Q: The target is a putative stress responsive alpha-beta barrel domain protein from Microthrix: MFRHVLLMTVRPDARPAEVKGLVEALRGLPAQIPEILSYRVGEDLGLRDDNATLALVGEFADERAWRTYLAHPAHRAVVTEHVEPVVAARQSVQFIAD

The starting binder is an antibody Fv: VH: QVQLQESGPGLVKPSETLSLTCTVSGFSVSNYWMHWVRQAPGKGLEWLGVIDYDGVKYYNTPFTSRLTISVDTSKNQFSLKLSSVTAADTAVYYCARQSFGAFDHWGQGTLVTVSS VL: EIVLTQSPDFQSVTPKEKVTITCRASQSVKWNLHWYQQKPDQSPKLLIKHATTLESGIPSRFSGSGSGTDFTLTINSLEAEDAATYYCQQPNLGQYTFGQGTKLEIK

Predicted complex (target, then binder):
Amino acid sequence: MFRHVLLMTVRPDARPAEVKGLVEALRGLPAQIPEILSYRVGEDLGLRDDNATLALVGEFADERAWRTYLAHPAHRAVVTEHVEPVVAARQSVQFIAD
Amino acid sequence: QVQLQESGPGLVKPSETLSLTCTVSGFSVSNYWMHWVRQAPGKGLEWLGVIDYDGVKYYNTPFTSRLTISVDTSKNQFSLKLSSVTAADTAVYYCARQSFGAFDHWGQGTLVTVSS
Amino acid sequence: EIVLTQSPDFQSVTPKEKVTITCRASQSVKWNLHWYQQKPDQSPKLLIKHATTLESGIPSRFSGSGSGTDFTLTINSLEAEDAATYYCQQPNLGQYTFGQGTKLEIK
Repeated sequence: MFRHVLLMTVRPDARPAEVKGLVEALRGLPAQIPEILSYRVGEDLGLRDDNATLALVGEFADERAWRTYLAHPAHRAVVTEHVEPVVAARQSVQFIAD
Repeated sequence: QVQLQESGPGLVKPSETLSLTCTVSGFSVSNYWMHWVRQAPGKGLEWLGVIDYDGVKYYNTPFTSRLTISVDTSKNQFSLKLSSVTAADTAVYYCARQSFGAFDHWGQGTLVTVSS
Repeated sequence: EIVLTQSPDFQSVTPKEKVTITCRASQSVKWNLHWYQQKPDQSPKLLIKHATTLESGIPSRFSGSGSGTDFTLTINSLEAEDAATYYCQQPNLGQYTFGQGTKLEIK
């Protein structure tokens, strides 16, 4: 199972509606992109200072499916409308685990 | 400091390929979304395309069959190729860096004339 | 495709006047609307991002307002150096679009 984990920190002046819109737009992607086998989006609980704002965990059959997801028009729309305007920092990892 | 500089031939013959390079300094081209925008003489700005930090390319729809954007991270450069040019492709070509959906830094622009 | 329509296309202006330029999007872009200034023979320069946020180094006489589909760029007390063409821009749907431009000239 190919897994993609992304941590996102929003810009300090991001509006609450922008963060909510980002979470909702990301959660809408599995319905539009069949290559997404599992897709979890969660806001940080605030248990530590300096945590990221939110995270996503996606599962794909393989790297080719993940690259198809990256290039998918629905993903492009979410990234250009929500991720790029709102997210100041990101960190990601891709790994294979059963 | 952040700087972008376009370079390439100023004159291209019809039906040939227009080829431009943007050399950047003050940041890594691999960390940003990098755009090409053009402006025909006396006209408005026209977006051509972008390459993102994952290497995914988004092209303006009319250009999808003619446009190629590529990056060379070892030289901190990205490039434009536009095939089968006509006089309608005569323009000033700009490279630009995206930050939060906006183009926060632009090159000085380079005029490319398509003429026999 | 999201079309951005600016108004007016052209305006002759007098120094020290208040000037407003509008940009209308064919569908909502929320706050993802940015403004640029292009002086003659120069590259565009980012003025305002996300509808209302003034870019660092831009004079405070510039301001932006609006959200959704209707946006305004305001220049309080115009200066002669503000004679330029102004563009709005949006990034939504992975298709970056500009308005057609608004040219300001000094009377």

How does it sit?

A: Binder residues are marked HC (heavy chain) or LC (light chain), unmarked residues are the target's, and numbering runs sequentially along each chain. The site is mostly helical. HC W33, HC Y58 and HC Q98 gather around V79, T80 and E84, flanked by HC Y53 on R90 and HC F100 on P85. The light chain reaches E81 and the stretch from R11 to E18. Every structure and binding effect here is a computational prediction, not a measurement.

Q: LC L93, in CDR-L3, only grazes R76, A77, T80 and E81. Would LC L93->N be preferred over the parent sequence, our best so far?

A: No, neither is predicted to bind better. The asparagine's backbone hydrogen-bonds to T80, apparently to little effect.

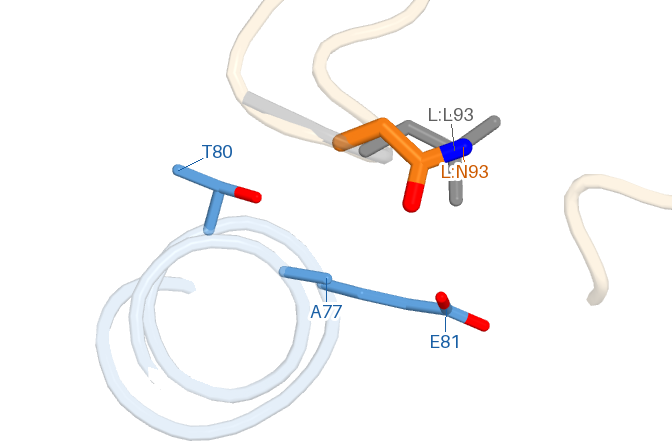
LC L93->N near A77, T80 and E81, with the old side chain gray, the new one orange and target residues blue. Dashes in these pictures mark polar contacts in a single prediction; only those that persist from model to model count as bonds in the text.

Q: HC Q98, in CDR-H3, hydrogen-bonds to E84. Should we expect HC Q98->R to improve the binder?

A: No, expect a steep decline. No reliable pose emerges, so the cause is uncertain, but arginine may be too long here despite its complementary charge.

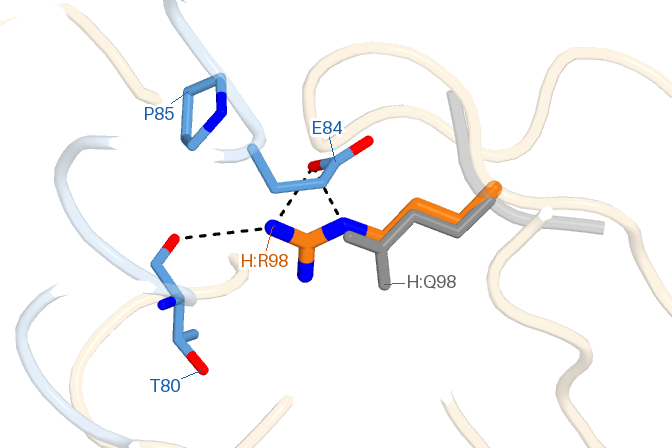
HC Q98->R with T80, E84 and P85.

Q: LC W31, in CDR-L1, lies against R15, A17 and E18. Is binding worse or better with LC W31->R?

A: Far worse, by prediction, and the binder cannot be placed with confidence. A broad ring probably suits this patch better than a flexible, charged chain.

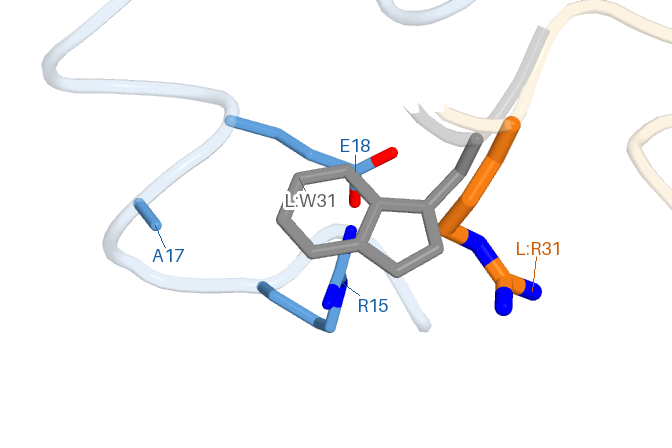
LC W31->R with R15, A17 and E18.

Q: HC W33, in CDR-H1, touches V79, T80 and E84. Would HC W33->F bind less well than the parent sequence?

A: No, it is predicted to bind better, and becomes the parent sequence. Phenylalanine keeps V79 and E84 while releasing T80, so the smaller ring may fit the helix more comfortably.

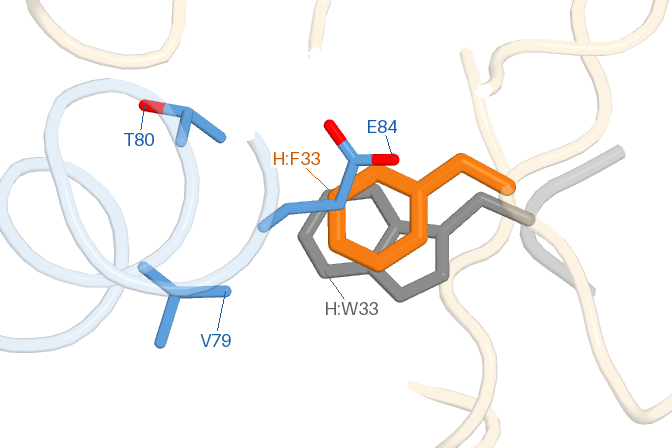
HC W33->F with V79, T80 and E84.

Q: HC Y53, in CDR-H2, rests on R90 and hydrogen-bonds to it. Would the HC Y53->F variant be preferred?

A: No, the parent sequence has better predicted binding. The ring touches V79 and R90, but the hydrogen bond is gone, suggesting that the hydroxyl matters.

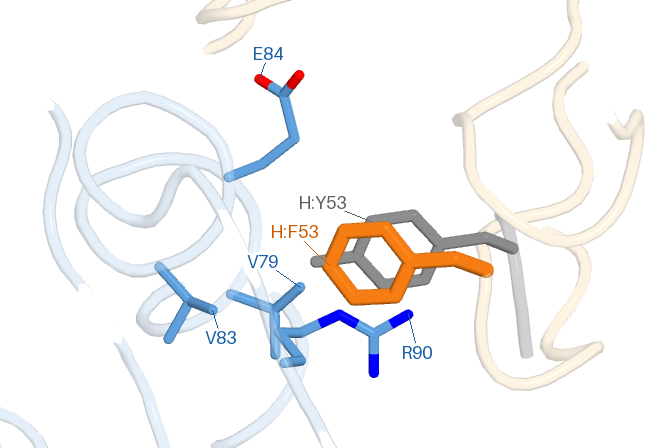
HC Y53->F with V79, V83, E84 and R90.

Q: HC F33 sits against V79 and E84. If we introduce HC F33->I, should we expect improvement?

A: No, expect a decline. Isoleucine loses V79, and E84 loses its hydrogen bonds to the CDR-H3 backbone, though it gains one from LC Y96. A branched side chain probably lacks the ring's reach.

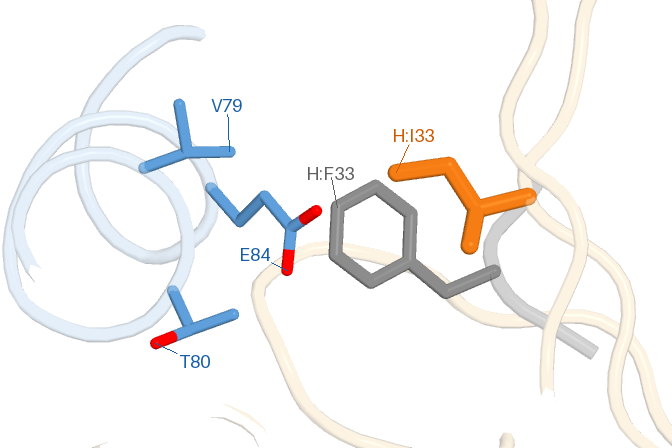
HC F33->I with V79, T80 and E84.

Q: HC Q98 now presses against E84 as well as bonding to it. Is binding worse or better with HC Q98->Y?

A: Worse, in the prediction. Tyrosine hardly meets E84, and HC F100 loses R11, E84 and P85. Despite new backbone bonds nearby, the bulk seems to unsettle the loop.

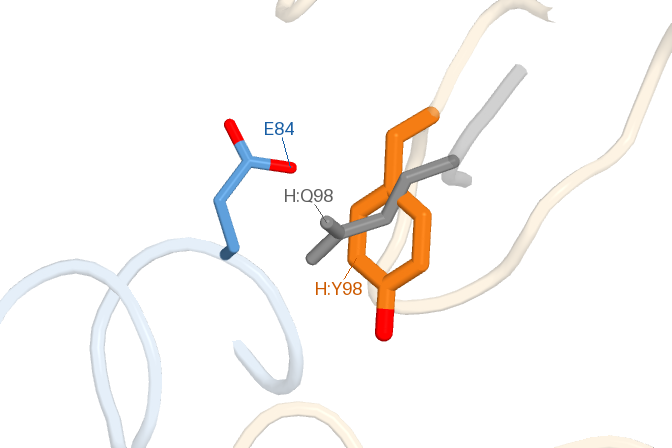
HC Q98->Y with E84.

Q: HC F100, in CDR-H3, touches R11, P85 and A88, and its backbone bonds to E84. Would HC F100->P bind less well?

A: No, it is predicted to bind far better, and the swap is kept. Proline touches R11, P85, V87 and A88 without that backbone bond. LC H50 gains hydrogen bonds to R11 and R15, while HC V56 and LC N32 lose contacts. Removing the large ring may let the binder settle differently.

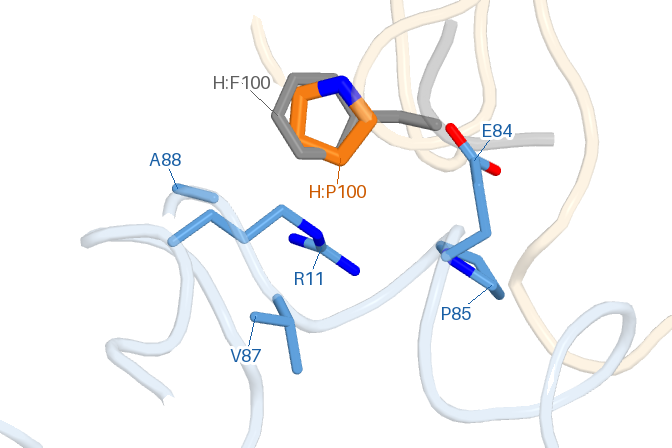
HC F100->P with R11, E84, P85, V87 and A88.

Q: HC F33 now touches just E84. Would going back, with HC F33->W, be preferred?

A: No, the parent sequence is predicted to bind better. Tryptophan adds V79 and T80, but HC Y53 loses V79 and HC P100 loses V87, which suggests crowding.

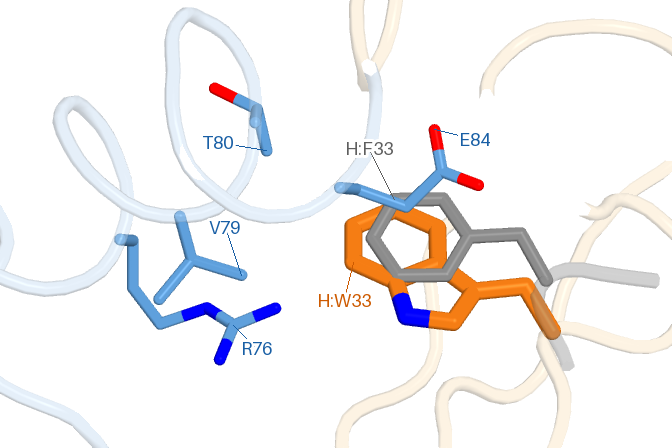
HC F33->W with R76, V79, T80 and E84.

Q: HC Y53 now leans on V79 and R90. Should we expect HC Y53->F to help in this setting?

A: No, expect weaker binding. Phenylalanine touches the same residues, so the contacts don't explain the loss.

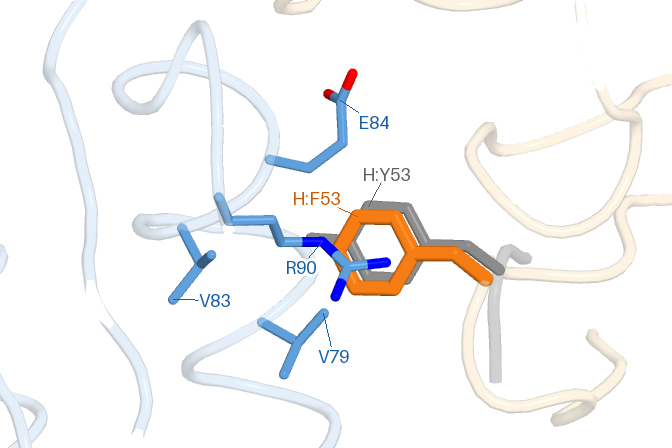
HC Y53->F with V79, V83, E84 and R90.

Q: HC S99, in CDR-H3, just brushes E84. Is binding worse or better with HC S99->A?

A: Neither; predicted binding is about the same, and serine stays. Alanine also brushes E84, so this hydroxyl seems dispensable.

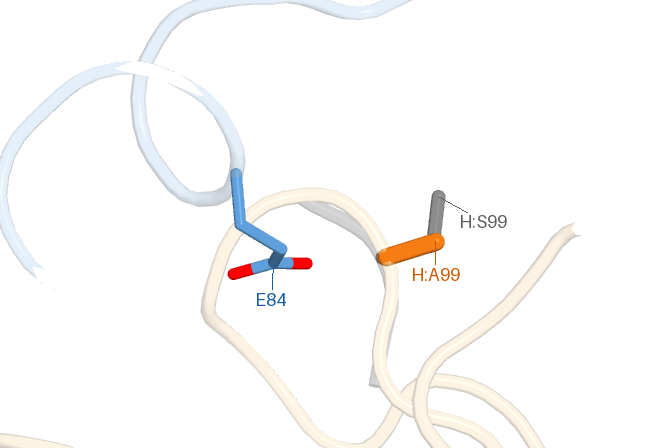
HC S99->A with E84.

Q: HC N31, in CDR-H1, makes only glancing contact with R90. Would HC N31->Y bind less well?

A: Yes, less well, as modelled. Tyrosine finds no lasting partner, and LC L93 shifts from T80 to E81. That shift also accompanies the neutral alanine swap, so the cause is unclear.

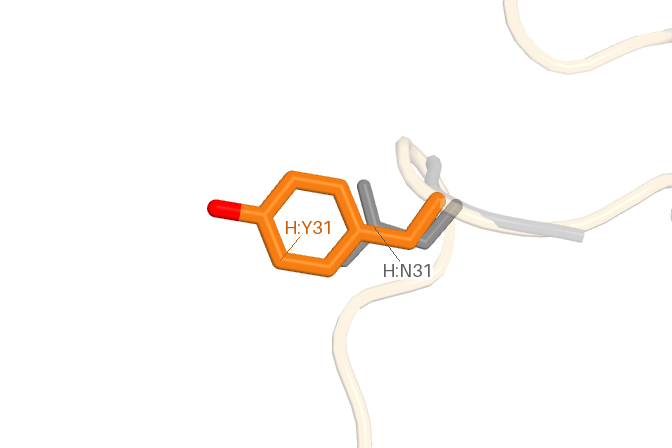
HC N31->Y, with no target residue close enough to draw.

Q: Back at HC Y53, against V79 and R90, would HC Y53->H be preferred?

A: No, the predictions favor the parent sequence. Histidine touches R90 and hydrogen-bonds to it, but loses V79, and contacts shift elsewhere. That bond alone seems insufficient; tyrosine's size and hydroxyl may both count.

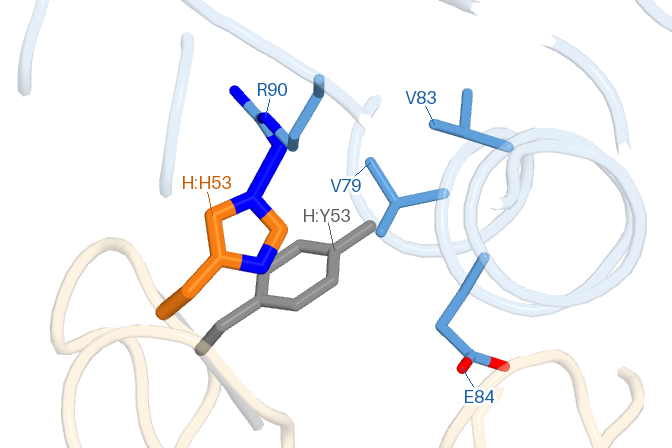
HC Y53->H with V79, V83, E84 and R90.

Q: LC W31 currently covers R15 and A17. Should we expect improvement from LC W31->R in this parent sequence?

A: No, expect a decline. Arginine touches R15 and forms a salt bridge with E18, but brings positive charge near R11 and R15. CDR-L2 also loses its hold on D13 and R15. Repulsion and lost ring contact plausibly outweigh the bridge.

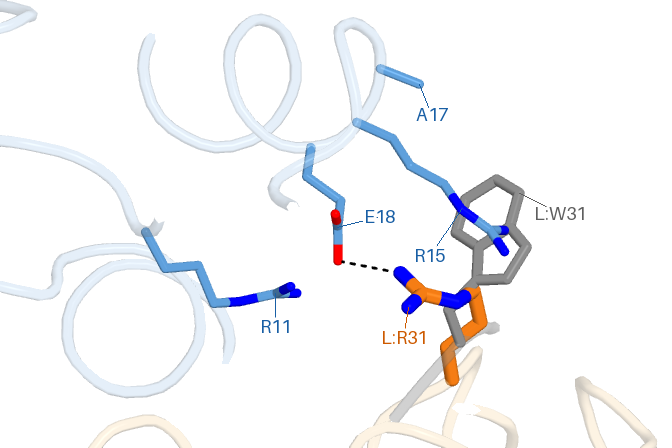
LC W31->R with R11, R15, A17 and E18.

Q: HC P100 meets R11, P85, V87 and A88. Is binding worse or better with HC P100->E?

A: Neither, by prediction, so proline stays. Glutamate keeps only A88, while CDR-H2 gains contact with L70 and a hydrogen bond to R90. Proline's earlier gain may therefore owe more to removing phenylalanine than to proline itself.

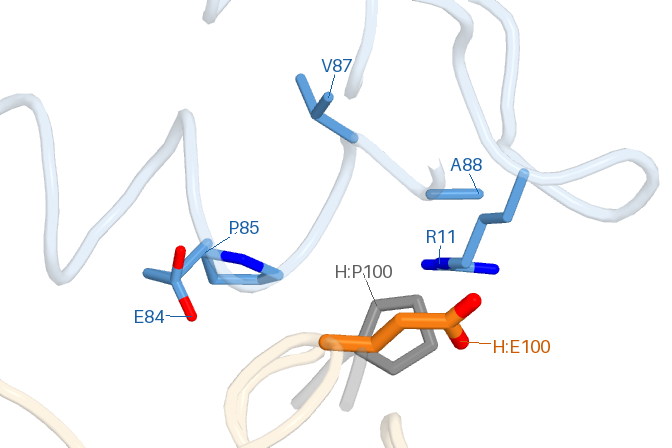
HC P100->E with R11, E84, P85, V87 and A88.

Q: LC L93 now rests on T80. Would LC L93->G bind less well?

A: No, better binding is predicted, and this variant becomes the parent sequence. Glycine's backbone hydrogen-bonds to E81, LC N32 regains its bond to the E81 backbone, and CDR-H2 meets L70, although HC Y53 and HC P100 shed contacts. Since asparagine makes no difference in the starting design, glycine's flexibility may be what helps.

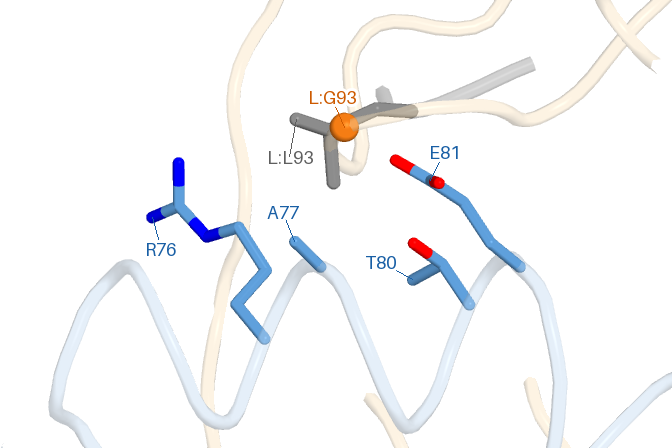
LC L93->G with R76, A77, T80 and E81.

Q: Here HC F33 touches V79 and E84. Would the HC F33->W variant be preferred?

A: No, the parent sequence is predicted to bind far better. Tryptophan adds T80, and HC D54 gains a salt bridge with R90, but HC D54 and HC V56 both leave L70. The larger ring may displace CDR-H2.

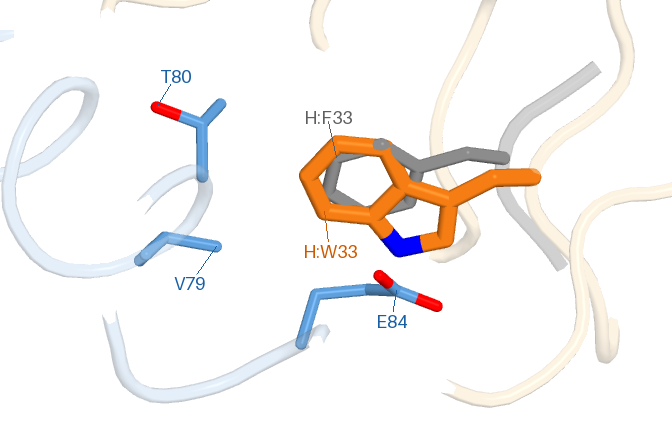
HC F33->W with V79, T80 and E84.

Q: Which design is best overall?

A: The one combining HC W33->F, HC F100->P and LC L93->G. It is predicted to bind far better than the start, with a confidently modelled interface: VH: QVQLQESGPGLVKPSETLSLTCTVSGFSVSNYFMHWVRQAPGKGLEWLGVIDYDGVKYYNTPFTSRLTISVDTSKNQFSLKLSSVTAADTAVYYCARQSPGAFDHWGQGTLVTVSS VL: EIVLTQSPDFQSVTPKEKVTITCRASQSVKWNLHWYQQKPDQSPKLLIKHATTLESGIPSRFSGSGSGTDFTLTINSLEAEDAATYYCQQPNGGQYTFGQGTKLEIK

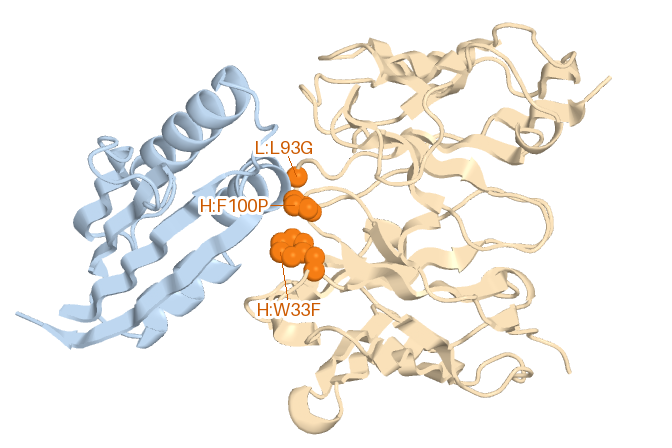
The final complex, with the target pale blue, the binder pale orange and side chains that differ from the start as orange spheres.

Q: What does this target want from a binder?

A: Around V79 and E84, the predictions favor phenylalanine at HC 33 over tryptophan or isoleucine, and hydrogen-bonding glutamine at HC 98 over bulkier arginine or tyrosine. They favor tyrosine at HC 53 against R90, and tryptophan at LC 31 against R15, where arginine is best avoided. In the loops, they prefer proline or glutamate to phenylalanine at HC 100, asparagine to tyrosine at HC 31, and glycine at LC 93, whose backbone bonds to E81. Throughout, fit appears to matter more than extra contacts.